# Fitting an antibody to an Anabaena thioredoxin family protein

How can an antibody cover greasy side chains while satisfying the polar groups around them? That is the problem at this site on a thioredoxin family protein from an unclassified Anabaena. Hydrophobic and aromatic residues from helices and strands lie beside acidic and basic ones, and burying a polar group without a partner costs energy.

Nothing here is tested at the bench: structures and binding effects alike are a model's predictions.

Target sequence, possibly a single domain: MQAHQAKYPQIVNAEELQELISRSDLLLLVVFFSPVCGPSHLIESVLADVSVKMQSKVKIVKIDSEAYSNLASHYQVHPLPTLLVFQDGKLIGKIEEEESKKLMSSANLIQRLQPFMKNHSVAD

Starting antibody Fv: VH: EVQLVESGGGLVQPGGSLRLSCAASGFTISDYFMSWVRQAPGKGLEWVSLIAVFGLTGYADSVKGRFIISRDNSKNTLYLQMNSLRAEDTAVYYCARILRLGRFDVWGQGTTVTVSS VL: DIQLTQSPSFLSASVGDRVTITCRASQGIGSFLAWYQQKPGKAPKLLIYGATTLHSGVPSRFSGSGSGTEFKLTISSLQPEDFATYYCQQSKSWSTSTFGQGTRLEIK

Co-folded model of the target and the binder:
């Protein structure tokens, strides 16, 4: 089997995150998570699938909300996971996923990303 | 309309302190990297400091340890706290918004700081 | 610490001339270079970023080229409003930046 699942989003530190925000040509999805949160397994599968399906349009990374609690508080990250959406070096959106009974879907997340994927980078 | 307006410049003695403000309108300051850039009279541009979207900061060596960049999101305002001021800190101070690839796309009009006895 | 050196520091030219300003970096900066125009008493204005990308609203007579350590700003046919000082700026790291010393372009 090819290593399709090698696309699981990396966990980054704050320095790596600032570099990605500053450089990425793609829509950057920053996922705040907790390593001790039970729903983490479901969101991980969804993120991996979306990362593969949208690899030319979206980059997905994760940041530990507990290790970086000041950052989480700053952006009012309350439910976990919370997804911040960056483009062209700026925060353009926030997707809050309240506990969803372990039934999150890749299709739902892809659909929620569609408004952010219009050609915003040209005008900015 | 996107706009940045600096204030708080003035005359200050060497060793003194001053806080500059940069009020943003037309955008939310915490969504962007933000920067201070200065220009001494008759001289070129010198980058001073930046604050990233997630609040990490960077400083030029010439101001490190003396200047503190910060922001107050409730007031949509960027700050530069300048301590232990020296004559060579005399300049017009601009604030600027940073987009991807580190470009400064929006600048304020500048505020003048003069450090003199 | 990355130094940017512009050449020439001063240039006299006529309306209609083609002008090229060079920026050299003390180490490789990829394409993380921007160009700015500044008129006396005014804040700088962004012209070009990513070495070659024209900022929105900037006239097409401006163009940028180069990568690594040597970059050029070209104005293909000078207009009266182009007489100003021009600066290059590097942003190789997200956390720091530097500017070139500037190139003053005056009317001949």

Residues are numbered sequentially along each chain, without an antibody numbering scheme.

## Heavy-chain p.Tyr32Trp

Tyr32 in CDR-H1 rests against target Lys90. Would a broader ring serve better?

The variant ranks far lower than the starting design, which remains the running best. The model cannot place it reliably on the target, perhaps because the indole is too bulky here.

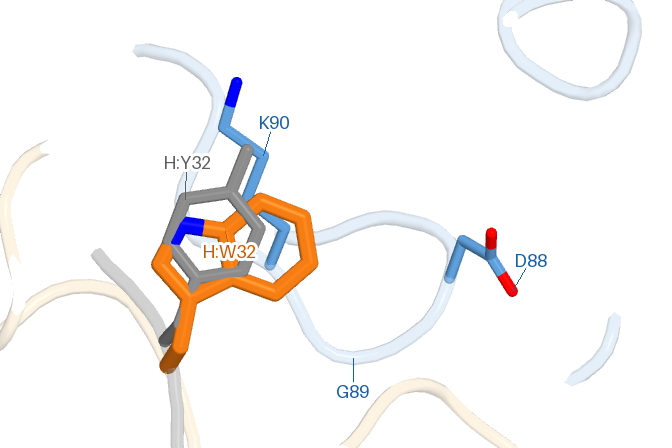
Heavy-chain p.Tyr32Trp near target Asp88, Gly89 and Lys90, with the old side chain gray, the new one orange and target residues blue. Here and below, any dashes link polar atoms that lie close in one sampled model; a bond that most other predictions lack is treated as absent in the text.

## Heavy-chain p.Ser30Ile

Ser30 in CDR-H1 hydrogen-bonds through its backbone to target Tyr75. What happens when its hydroxyl gives way to a branched hydrocarbon?

The variant is predicted to bind more tightly and becomes the running best. Ile30 keeps the backbone bond and leans on target His74, although heavy-chain framework Asn73 loses its hydrogen bond to that histidine. A side chain larger than serine may cover this edge of the site better.

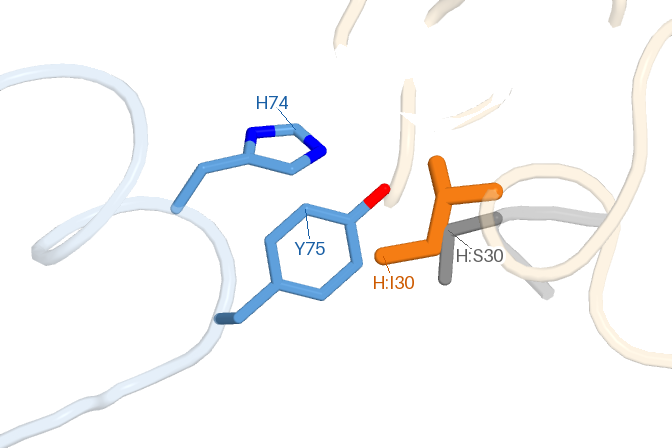
Heavy-chain p.Ser30Ile beside target His74 and Tyr75.

## Heavy-chain p.Phe33Leu

Phe33 in CDR-H1 lies across target Gln18, Ile21 and Ser22. Can leucine do the same job?

The mutation is predicted to be very harmful. Of those partners, Leu33 retains only Gln18. Heavy-chain Arg100 gains a bond to the target's Ser24 backbone, but heavy-chain Asp31 loses its backbone bond with target Leu91, and heavy-chain Val53 parts from target Tyr75. The ring probably both covers the helix and steadies the neighboring loops.

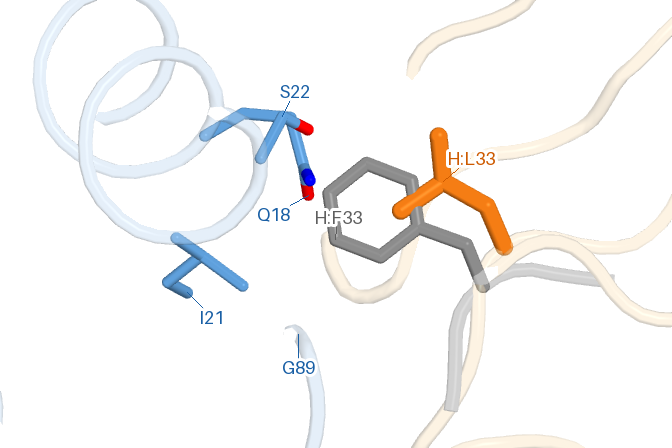
Heavy-chain p.Phe33Leu with target Gln18, Ile21 and Ser22.

## Heavy-chain p.Leu99Phe

Leu99 in CDR-H3 only grazes target Asp88 and Lys90. Is there room for an aromatic ring?

This variant underperforms badly in silico. No dependable binding arrangement emerges, which suggests that the rigid ring crowds the loop or its neighbors.

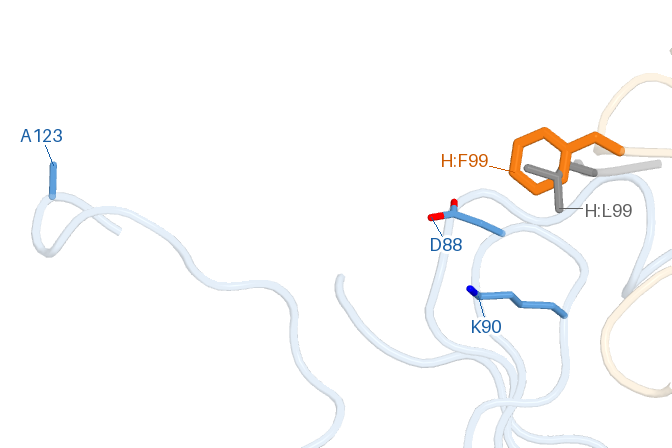
Heavy-chain p.Leu99Phe near target Asp88 and Lys90.

## Heavy-chain p.Leu99Ala

If Leu99 merely brushes target Asp88 and Lys90, would a methyl group suffice?

The mutation is expected to hurt, though less than phenylalanine. Ala99 makes no lasting contact with the target. Leucine may be the size that supports CDR-H3, a role its sparse target contacts would not reveal.

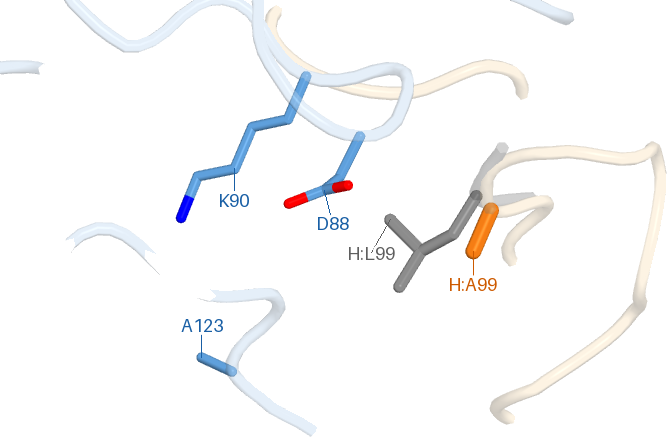
Heavy-chain p.Leu99Ala near target Asp88 and Lys90.

## Heavy-chain p.Arg103Lys

Arg103 in CDR-H3 forms a salt bridge with target Asp88. Is another positive charge equivalent?

Weaker binding is predicted. Lys103 does not hold the bridge, and renewed contact and hydrogen bonding between heavy-chain Asn73 and target His74 fail to compensate. Arginine's longer reach and flat guanidinium group probably suit this carboxylate better.

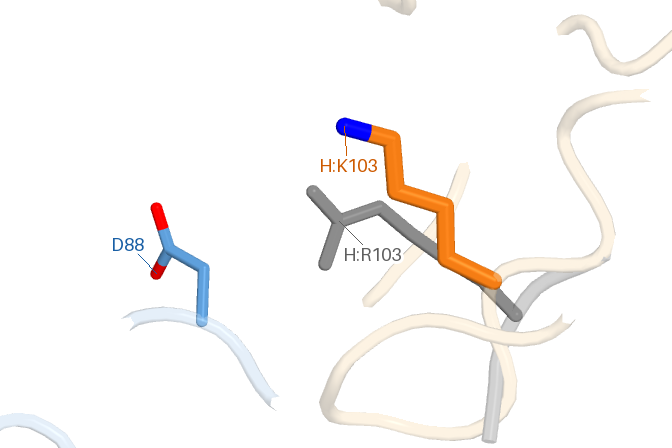
Heavy-chain p.Arg103Lys with target Asp88.

## Heavy-chain p.Val53Leu

Val53 in CDR-H2 nestles against target Tyr75 and Phe86, and its backbone bonds to Tyr75. What does one more carbon do?

The variant ranks much lower than the running best. Leu53 keeps the backbone bond and Phe86, but trades packing against Tyr75 for target Ile21. Heavy-chain Phe54 loses target Leu84, and heavy-chain Leu56 loses target Gln18. The longer side chain seems to shift the loop out of its seat.

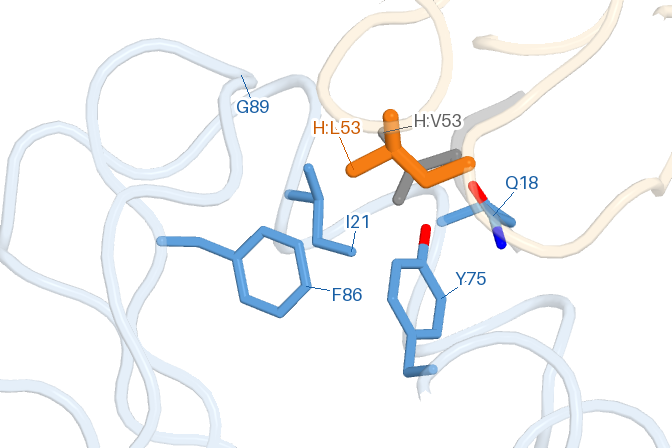
Heavy-chain p.Val53Leu among target Ile21, Tyr75 and Phe86.

## Heavy-chain p.Arg103His

Could an imidazole stand in for Arg103 in its salt bridge with target Asp88?

The mutation is expected to hurt severely, and the model finds no convincing complex. Histidine is shorter and mostly uncharged at neutral pH, so it likely offers neither the reach nor the charge.

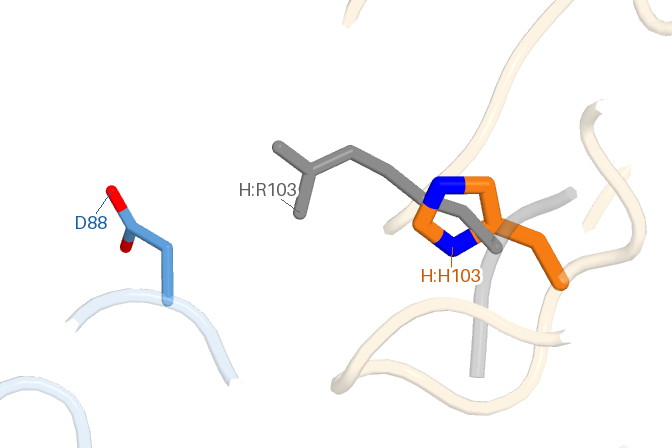
Heavy-chain p.Arg103His with target Asp88.

## Heavy-chain p.Leu101Gly

Leu101 in CDR-H3 shares a backbone-to-backbone hydrogen bond with target Ser22. Does its side chain matter?

The variant is predicted to bind far more weakly, and its position on the target becomes uncertain. Glycine could make the same bond, but its flexibility and missing bulk may leave the loop poorly organized.

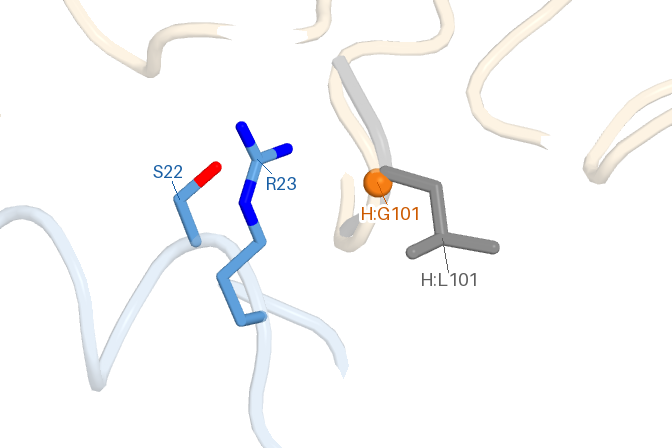
Heavy-chain p.Leu101Gly beside target Ser22 and Arg23.

## Heavy-chain p.Gly102Asn

Gly102 in CDR-H3 makes only glancing contact with target Ser22. How does an amide side chain fare here?

It outperforms the running best in silico and is carried forward with Ile30. Asn102 forms a hydrogen bond to Ser22. The neutral amide, able both to donate and to accept, appears to reach a partner that glycine cannot.

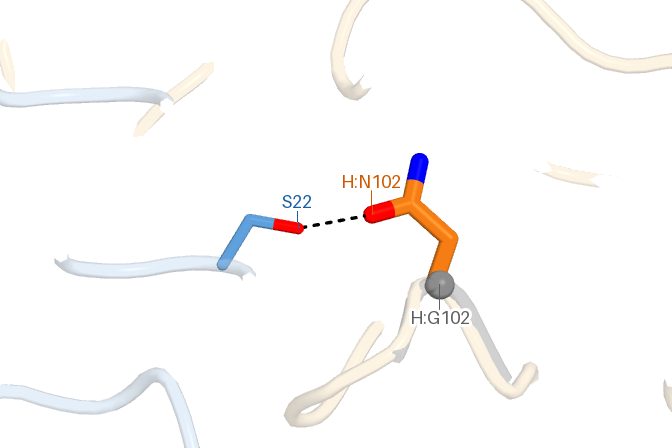
Heavy-chain p.Gly102Asn beside target Ser22.

## Light-chain p.Trp94Ser

In the running best, Trp94 of CDR-L3 covers target Glu15, Gln18 and Glu19 and hydrogen-bonds to Glu15. Can a small hydroxyl serve this polar patch?

The mutation is predicted to be strongly harmful, with no trustworthy docking. Serine can donate a hydrogen bond, but it probably lacks the reach and breadth to span these long side chains.

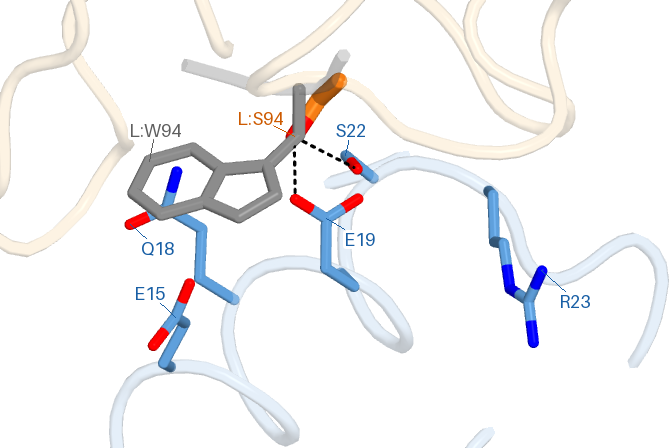
Light-chain p.Trp94Ser facing target Glu15, Gln18 and Glu19.

## Heavy-chain p.Ala52His

Ala52 in CDR-H2 sits against target Gln18. What would a polar ring bring?

The variant ranks well below the running best and settles into no credible binding mode. Heavy-chain Phe33, Phe54 and Leu56 also meet Gln18, so there may be little space for more than a methyl group.

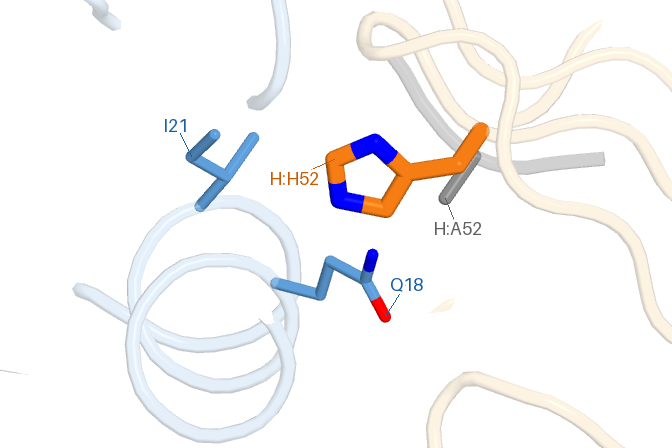
Heavy-chain p.Ala52His near target Gln18 and Ile21.

## Light-chain p.Trp94Ile

Trp94 gives target Glu15, Gln18 and Glu19 a broad surface, and Glu15 a hydrogen bond. Is hydrophobic bulk alone enough?

Much weaker binding is predicted, and the model again cannot orient the antibody with confidence. Taken with serine, this suggests that the patch favors the indole's combination of a flat face and an NH donor.

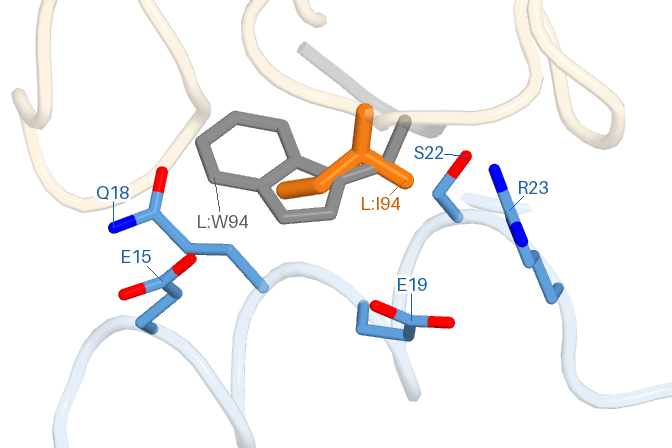
Light-chain p.Trp94Ile facing target Glu15, Gln18 and Glu19.

## Heavy-chain p.Asn102Asp

Asn102 hydrogen-bonds to target Ser22. Will a carboxylate of nearly the same shape behave alike?

The variant falls far behind in the ranking, without a reliable bound structure. Aspartate loses the amide's donor group and adds negative charge to a loop that engages acidic target residues. Either could be responsible.

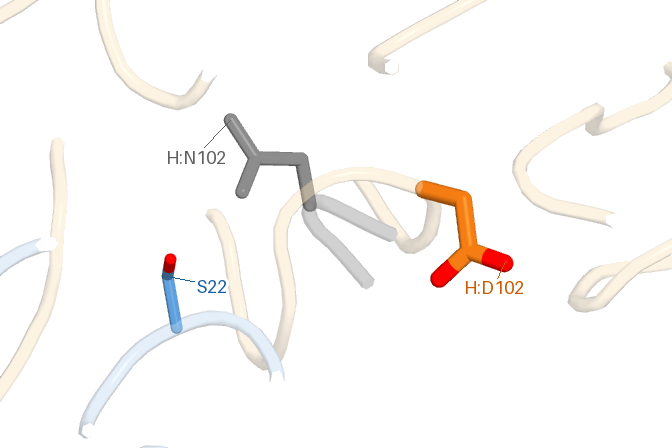
Heavy-chain p.Asn102Asp beside target Ser22.

## Heavy-chain p.Ile30His

Ile30 now touches both His74 and Tyr75 of the target, with its backbone bonded to Tyr75. How does an imidazole compare?

The mutation is predicted to be harmless, ranking about level, and the running best keeps Ile30. His30 only skims the two rings, so the contacts do not explain the tie. Close hydrophobic packing is apparently not essential here.

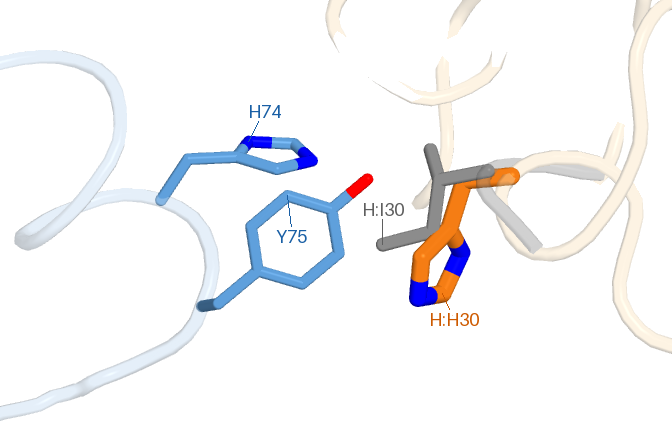
Heavy-chain p.Ile30His beside target His74 and Tyr75.

## Heavy-chain p.Asn102Ser

Can a shorter neutral side chain take over Asn102's hydrogen bond to target Ser22?

The mutation is expected to hurt substantially. Ser102 hardly reaches Ser22, while heavy-chain Arg100 loses its bond to the target's Arg23 backbone and gains a salt bridge with target Asp25. Asparagine's length, along with its neutrality, seems to hold the loop in a favorable position.

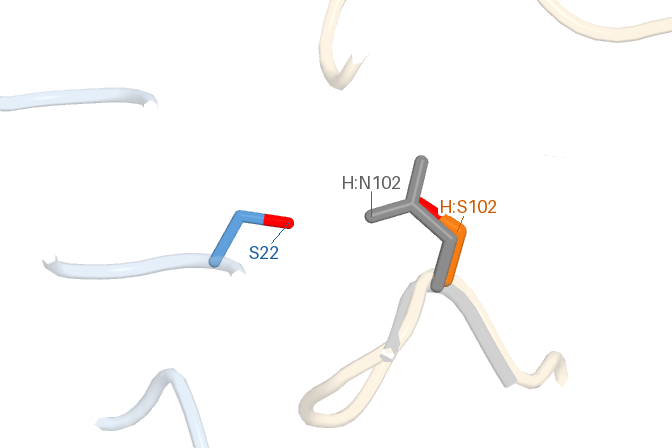
Heavy-chain p.Asn102Ser beside target Ser22.

## The resulting design

The overall best combines heavy-chain p.Ser30Ile and p.Gly102Asn. It ranks far higher than the starting design, and its predicted interface is moderately confident.

Final sequence: VH: EVQLVESGGGLVQPGGSLRLSCAASGFTIIDYFMSWVRQAPGKGLEWVSLIAVFGLTGYADSVKGRFIISRDNSKNTLYLQMNSLRAEDTAVYYCARILRLNRFDVWGQGTTVTVSS VL: DIQLTQSPSFLSASVGDRVTITCRASQGIGSFLAWYQQKPGKAPKLLIYGATTLHSGVPSRFSGSGSGTEFKLTISSLQPEDFATYYCQQSKSWSTSTFGQGTRLEIK

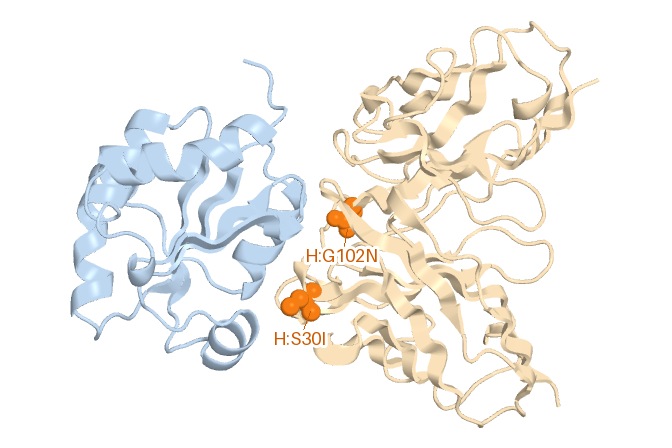
The whole final complex, with the target pale blue, the antibody pale orange and side chains that differ from the start as orange spheres.

## What this target wants from a binder

The predictions favor a closely fitted hydrophobic center. Heavy-chain Phe54, never varied here, contacts a patch including target Leu17, Ile21, Phe32, Leu71, Tyr75, Leu84 and Phe86. Beside it, heavy-chain positions 52 and 53 do best with compact alanine and valine. The helix bearing target Gln18 favors flat rings at heavy-chain Phe33 and light-chain Trp94, the latter also donating a bond to target Glu15.

Around that center, the predictions favor precise polar partners. Heavy-chain Arg100, also unvaried, and Arg103 pair with target Asp88, while a neutral amide at heavy-chain 102 meets target Ser22. The leucines at heavy-chain 99 and 101 seem to support this loop. Heavy-chain position 30 is more forgiving, with isoleucine and histidine performing similarly.

The changes to avoid, on this computed evidence, are extra bulk at heavy-chain 32, 52, 53 or 99, and smaller residues at heavy-chain 33, 99 or 101 or light-chain 94. Aspartate or serine at heavy-chain 102 and lysine or histidine at heavy-chain 103 are also disfavored, despite their chemical resemblance to the residues they replace.